# Mutating a minibinder against a Methanocella peroxiredoxin

The target is a thioredoxin-dependent peroxiredoxin from Methanocella: MYNVEYRIRVGEMAPDFTLKSTTGREIRLYDCKNKKSVLLFFFNHKKAECLERLKTLAEDYEKFKEAGAVIFPISVLRLDEGRAIVERLGLPFGILCDDGHSVVRAYNMGRCSSTPAHVCFEVIHDVERPTMLVVDTSGVIRYIQRVDASGNPDSLTLLEECRKSLK

The starting binder has 68 residues: SRLSPEERARALVERLKRMSPEERDRVLAERLRRVSPEDREAYYSNVDLHVIIRGQSPAVRRLMFTPQ

Here is the predicted structure of the unmutated complex.
Amino acid sequence: MYNVEYRIRVGEMAPDFTLKSTTGREIRLYDCKNKKSVLLFFFNHKKAECLERLKTLAEDYEKFKEAGAVIFPISVLRLDEGRAIVERLGLPFGILCDDGHSVVRAYNMGRCSSTPAHVCFEVIHDVERPTMLVVDTSGVIRYIQRVDASGNPDSLTLLEECRKSLK
Amino acid sequence: SRLSPEERARALVERLKRMSPEERDRVLAERLRRVSPEDREAYYSNVDLHVIIRGQSPAVRRLMFTPQ
């Protein structure tokens, strides 16, 4: 059991969830199965690179729609906090609010290391490893990339992964 | 009356928490090979089960997280 990796992996089923969106709707990830590919962006609003990436996704929103993708940014936020971000940045999509951090925990987007087994139940309170994922129409993770300050992954890469995952 | 798939997933988690890592591995391998589609969907939504299974053998991890 030692030295197992605790991170989610490409080729695995994405953990399902239902979260409230800033749009007022409840969003269930698996409701997108057989319909759309999904771009998930686990972000932390206190990190400047995350806010910049939301703006970049907003600029390219119509391209993602044309690619058959839906964009779900997710963070540890109350709905009022999420709405404030949507308004301030002028986002054309909603933010999924994981106020209870259960989805961030299920996706292991906190500080839990992939190395020692003794940290497998570590409490995760916020997104510490901002990450973009692409989930195909079968619910399978096809792409995972940590967001960095250099602008990676870029929109062209994300769009290509979304198009490939539509089938 | 009878347990829902979600209730069965929670009950499984409580049983697994009482086991050694080696016993969990054996029990999960046997269970995951026989799990119904409805229960498998409930497993995908259970946070604690994700945490437990990510700490198990690669074989158990594949049984849970690879499309069947």

The site combines loops near the target's N-terminus, including Y6, E12, M13 and D16, with a target helix carrying S102, R105 and A106. The binder meets it mainly through helices 3, 4 and 5. All structures and outcomes here are computed predictions, untested by experiment.

Each design is made from, and compared with, the best so far, called the baseline. Residues belong to the binder unless marked as the target's.

## Design 1

Problem: What happens when P21→F (helix 2), S45→K (helix 3), V47→L (helix 4) and F65→R (helix 5) are combined?

Solution: Predicted binding is weaker. Originally V47 rests against target S102, R105 and A106, and F65 against target E12, while P21 and S45 only graze the surface. The mutant cannot be placed reliably, and no single mutation can be blamed.

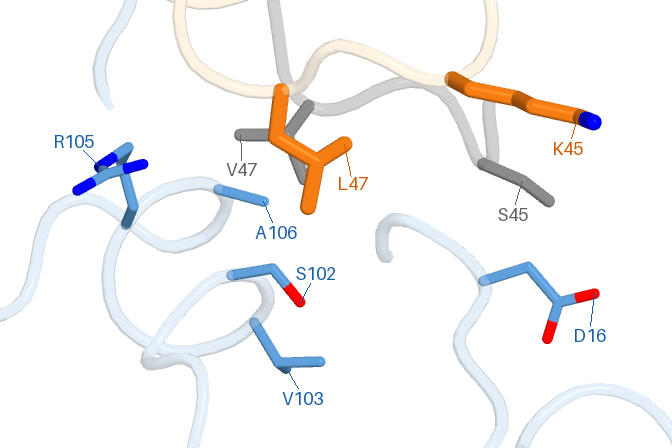
V47→L and S45→K near target D16, S102, R105 and A106, with old side chains gray, new ones orange and target residues blue. Each close-up shows one of several predicted models, with close polar atoms joined by dashes; only those that persist from model to model count as bonds in the text.

## Design 2

Problem: How does V47→A, in helix 4, fare?

Solution: The calculation disfavors it and finds no dependable binding arrangement. Alanine is probably too short to replace valine's packing against target S102, R105 and A106.

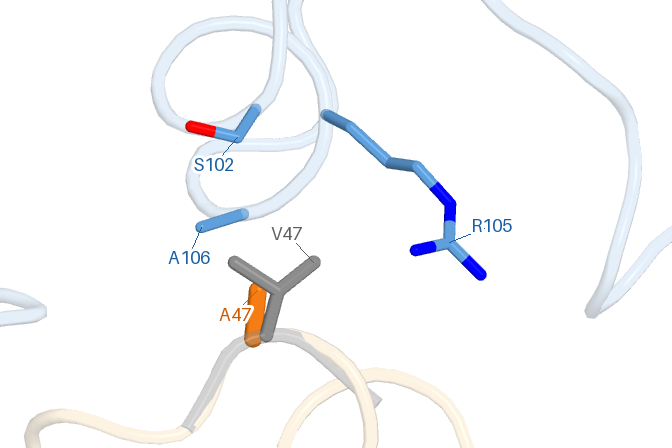
V47→A overlaid on the baseline pose, beside target S102, R105 and A106.

## Design 3

Problem: What does V47→L do by itself?

Solution: The modelled interface improves, and this becomes the baseline. Leucine keeps target S102 and A106 and trades target R105 for V103, suggesting that its extra reach suits this patch. Elsewhere, S45 gains a hydrogen bond to target D16 and P58 meets target Y2, while R54 loses its hydrogen bond to the target's R105 backbone.

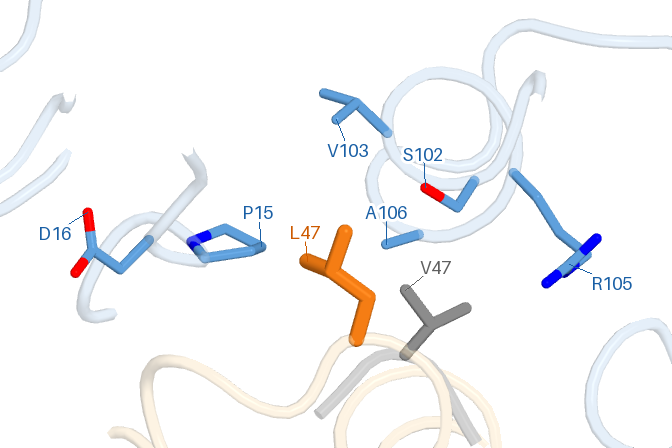
V47→L among target S102, V103, R105 and A106.

## Design 4

Problem: What follows from F65→Y, which adds a hydroxyl in helix 5?

Solution: Predicted binding is stronger, so Y65 is carried forward. Both residues lie against target E12 and share a backbone hydrogen bond with target M13. These unchanged contacts do not explain the gain.

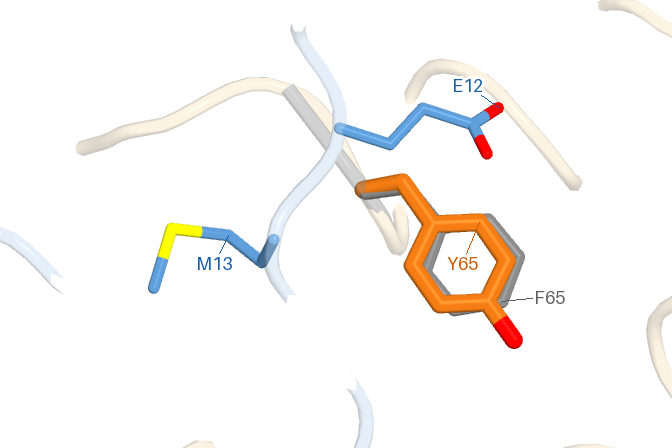
F65→Y beside target E12 and M13.

## Design 5

Problem: How does S57→T, in the loop between helices 4 and 5, compare?

Solution: The modelled interaction gets weaker. Serine sits against target Y2, whereas threonine holds no lasting contact. Its branched side chain may fit this spot poorly.

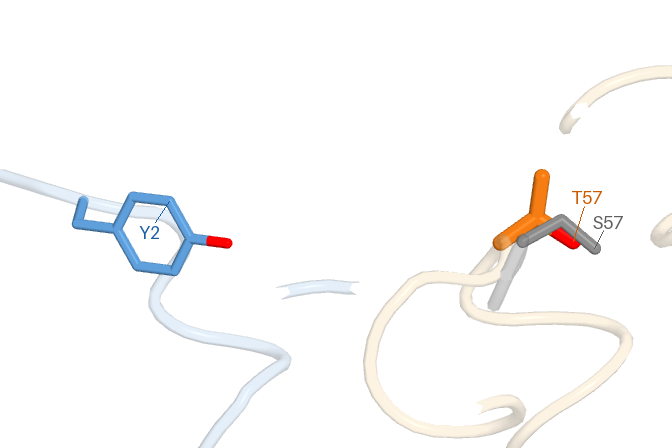
S57→T with target Y2.

## Design 6

Problem: What about S57→I in the same loop?

Solution: The modelled interface deteriorates sharply. Serine's contact with target Y2 gives way to a complex too uncertain to interpret. Isoleucine is branched like threonine, but larger and nonpolar, so the loop seems to prefer a small polar residue.

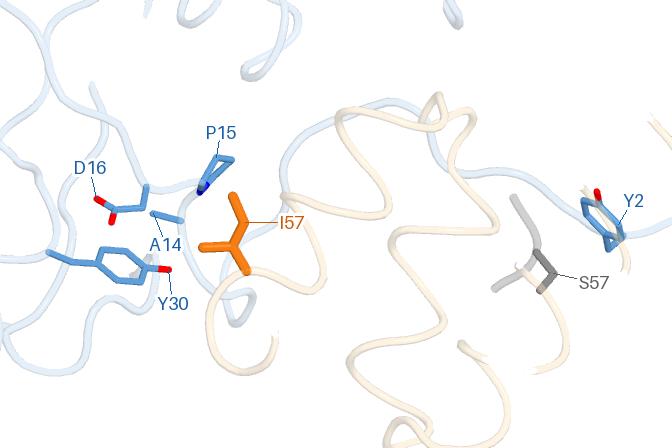
S57→I overlaid on the baseline pose, with target Y2, P15, D16 and Y30.

## Design 7

Problem: What is the effect of E41→D in helix 3?

Solution: Predicted binding is about the same, and the baseline stands. The shorter aspartate keeps the charge but loses glutamate's salt bridge to target R28, which apparently contributes little.

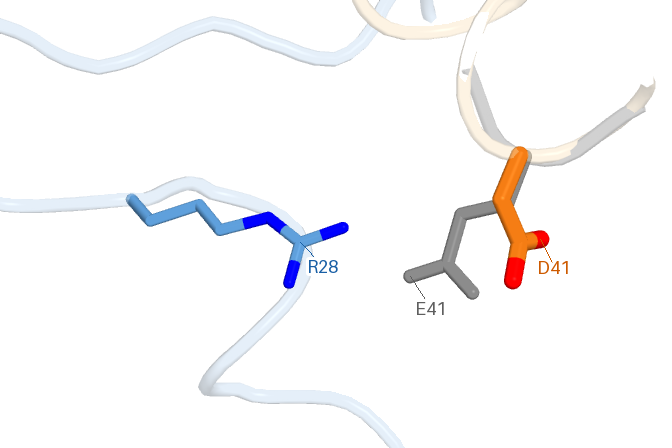
E41→D with target R28.

## Design 8

Problem: How does the loop mutation Q56→R fare?

Solution: It is predicted to weaken binding. Glutamine brushes target V4, and arginine brushes target H118 instead. Such faint contacts leave the loss unexplained.

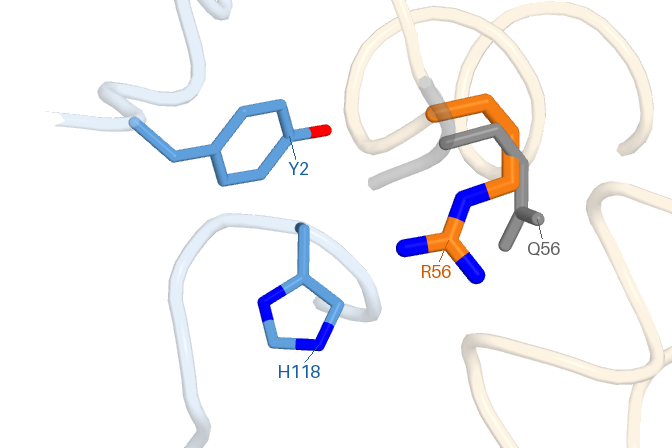
Q56→R with target Y2 and H118.

## Design 9

Problem: What happens when L47→W puts an aromatic side chain in helix 4?

Solution: Predicted binding is far weaker. Leucine fits against target S102, V103 and A106, but with tryptophan the binder has no reliable placement. The double ring is probably too bulky for this patch.

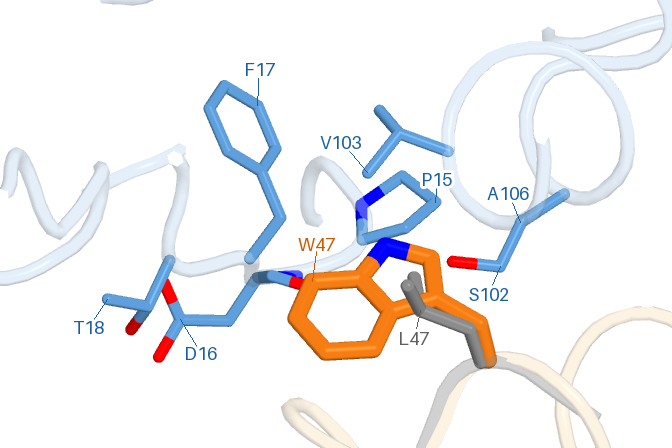
L47→W overlaid on the baseline pose, among target F17, S102, V103 and A106.

## Design 10

Problem: What does E41→N, removing a charge from helix 3, do?

Solution: The modelled interaction is essentially unchanged, and the mutation is not kept. Asparagine gives up the salt bridge to target R28 and makes no steady replacement, again suggesting that the pairing is dispensable.

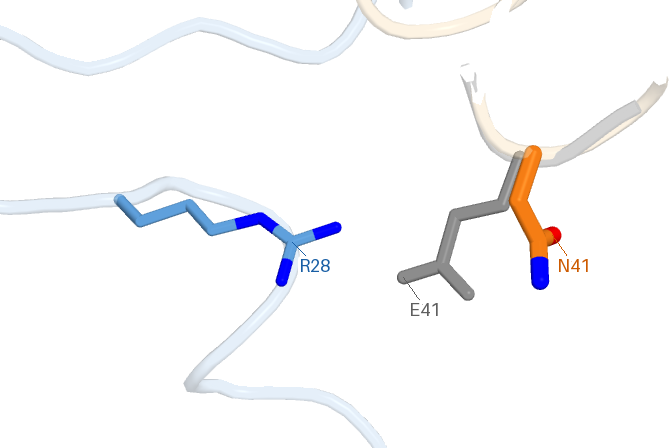
E41→N with target R28.

## Design 11

Problem: How does the calculation treat L47→H?

Solution: It is strongly disfavored, and the bound arrangement becomes uncertain. Histidine's flat, polar ring is likely a poor substitute for leucine's hydrocarbon against target S102, V103 and A106.

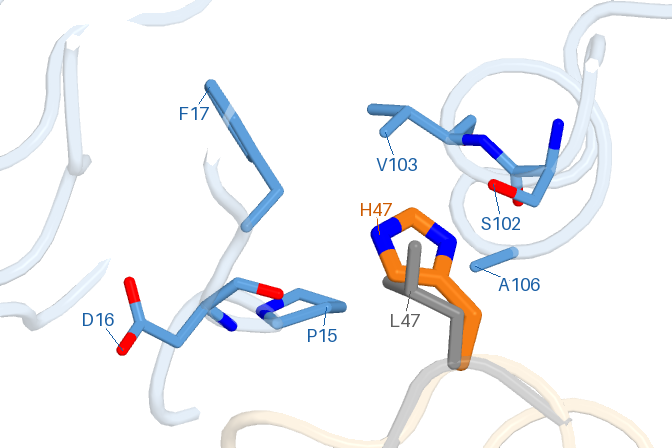
L47→H overlaid on the baseline pose, near target F17, S102, V103 and A106.

## Design 12

Problem: What results from R15→E (helix 1), R33→A (helix 2), and L47→P and G55→Q (helix 4) together?

Solution: The modelled interaction gets much weaker, with no trustworthy structure for the complex. In the baseline, R15 and R33 make no regular target contact, and G55 only skims target V4 and V119. Losing the well-packed L47 is a plausible cause, but this design does not isolate it.

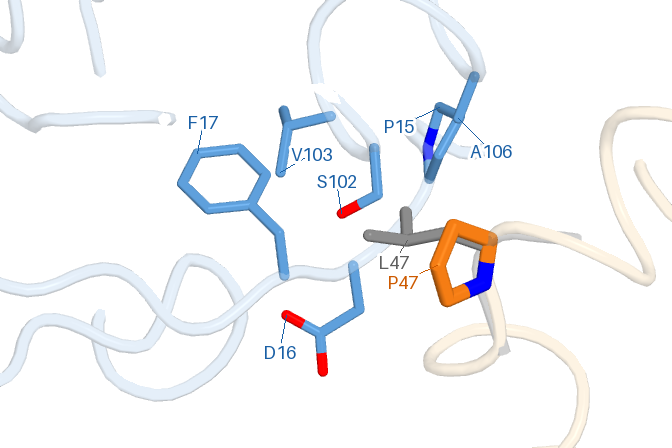
L47→P overlaid on the baseline pose, facing target S102, V103 and A106.

## Design 13

Problem: How do Y44→F, L47→P, V51→L and Y65→A, spread over helices 3 to 5, fare together?

Solution: Predicted binding is much weaker. All four original residues touch the target: Y44 at its M13, D16 and Y30, L47 at its helical patch, V51 at its R105 and F121, and Y65 at its E12 and M13. The new contacts cannot be established, nor the mutations' effects separated.

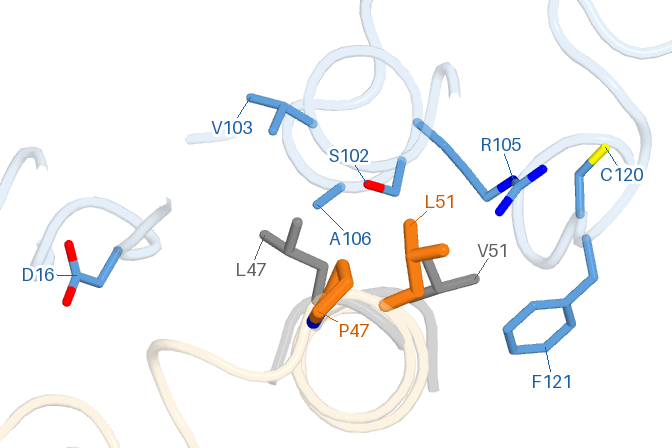
V51→L and L47→P overlaid on the baseline pose, with target V103, R105, A106 and F121.

## Design 14

Problem: What does L47→P do alone?

Solution: The modelled interface deteriorates severely, leaving the binder's position unresolved. Proline lacks a backbone NH and may distort helix 4, besides removing leucine's packing against target S102, V103 and A106. This mutation could account for designs 12 and 13, although their other mutations are not thereby shown to be harmless.

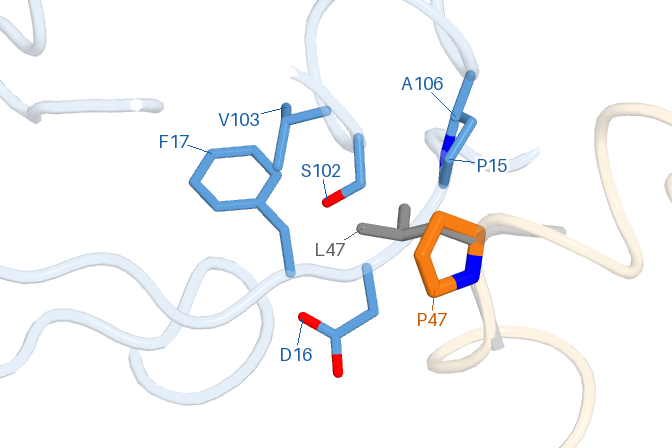
L47→P overlaid on the baseline pose, beside target P15, S102, V103 and A106.

## Design 15

Problem: What comes of combining E41→D and S45→A (helix 3), G55→Q (helix 4) and A59→E (helix 5)?

Solution: The set is predicted to strengthen binding, and all four join the baseline. D41 loses the salt bridge to target R28, and A45 merely grazes target D16, to which serine was hydrogen bonded. Q55 lightly touches target V4 and Y6 rather than V4 and V119, while position 59 has no steady contact before or after.

These contacts do not explain the gain. Alanine and glutamine generally suit helices better than serine and glycine, so a steadier fold is possible, but no one mutation can take the credit.

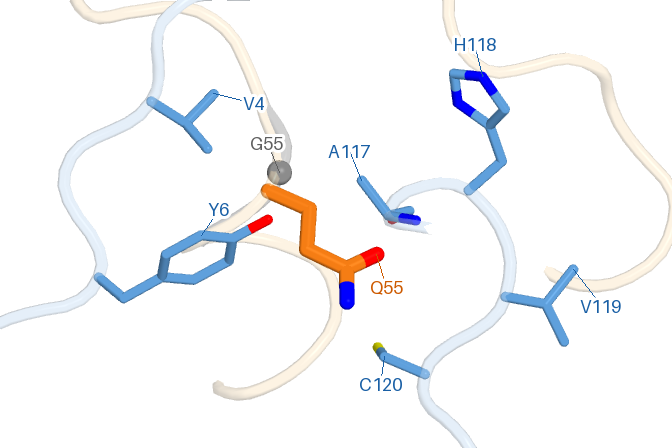
G55→Q with target V4, Y6 and V119.

## Design 16

Problem: How does the binder respond to P21→I (helix 2), A45→F (helix 3), R54→I (helix 4) and Y65→H (helix 5)?

Solution: The combination is heavily disfavored by the calculation, which yields no convincing complex. Baseline R54 lies against target Y6 and hydrogen bonds to the backbone of target Y6, R105 and A106, bonds that isoleucine's side chain cannot make. That loss may matter, but so may altering Y65 against target E12, or enlarging P21 and A45 beside target Y2 and D16.

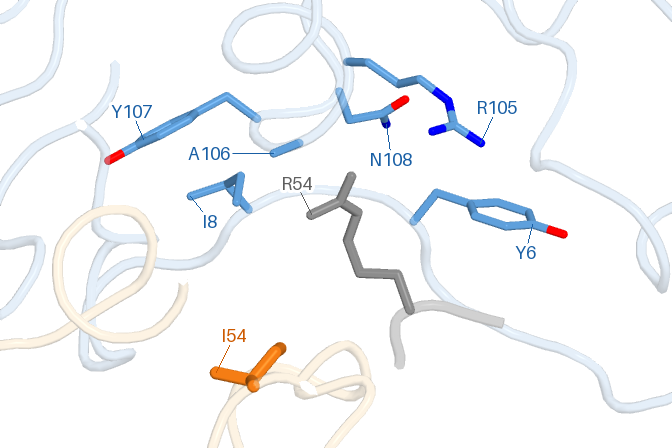
R54→I overlaid on the baseline pose, among target Y6, R105 and A106.

## Design 17

Problem: What is the effect of D25→G in helix 2?

Solution: The modelled interaction gets far weaker. Aspartate rests against target Y2, while glycine keeps no stable contact. The lost packing, a more flexible helix 2, or both could be responsible.

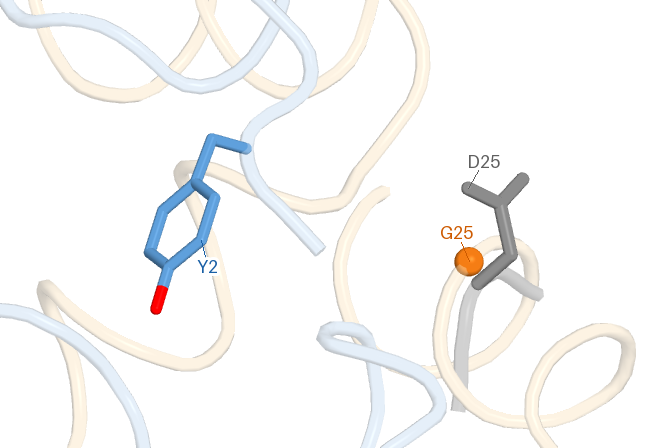
D25→G with target Y2.

## What this target wants

The best is design 15, whose predicted binding is far stronger than the starting binder's and whose interface is modelled with confidence. It carries E41→D, S45→A, V47→L, G55→Q, A59→E and F65→Y.

Its sequence is: SRLSPEERARALVERLKRMSPEERDRVLAERLRRVSPEDRDAYYANLDLHVIIRQQSPEVRRLMYTPQ

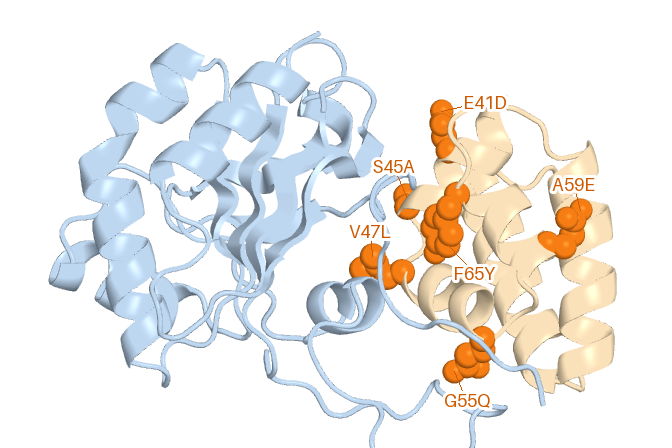
The whole final complex, with the target pale blue, the binder pale orange and side chains that differ from the start as orange spheres.

The predictions favor a medium-sized aliphatic side chain at position 47, against target S102, V103 and A106, with leucine the best of those tried. They also prefer tyrosine to phenylalanine at 65, beside target E12, and favor keeping D25 and the small S57 against target Y2. Position 41 can do without its salt bridge.

Other positions carry the modelled interface but are never mutated alone. Y44, H50, V51 and P67 supply rings and nonpolar surface against target M13, P15, Y30, R105 and V140. The acidic D48 pairs with target R105. R54 and R61 donate hydrogen bonds to the target's backbone, and R61 also pairs with target E12 despite the nearby positive charge of target R9.

The calculations argue against alanine, aromatic rings or proline at 47, threonine or isoleucine at 57, arginine at 56 and glycine at 25.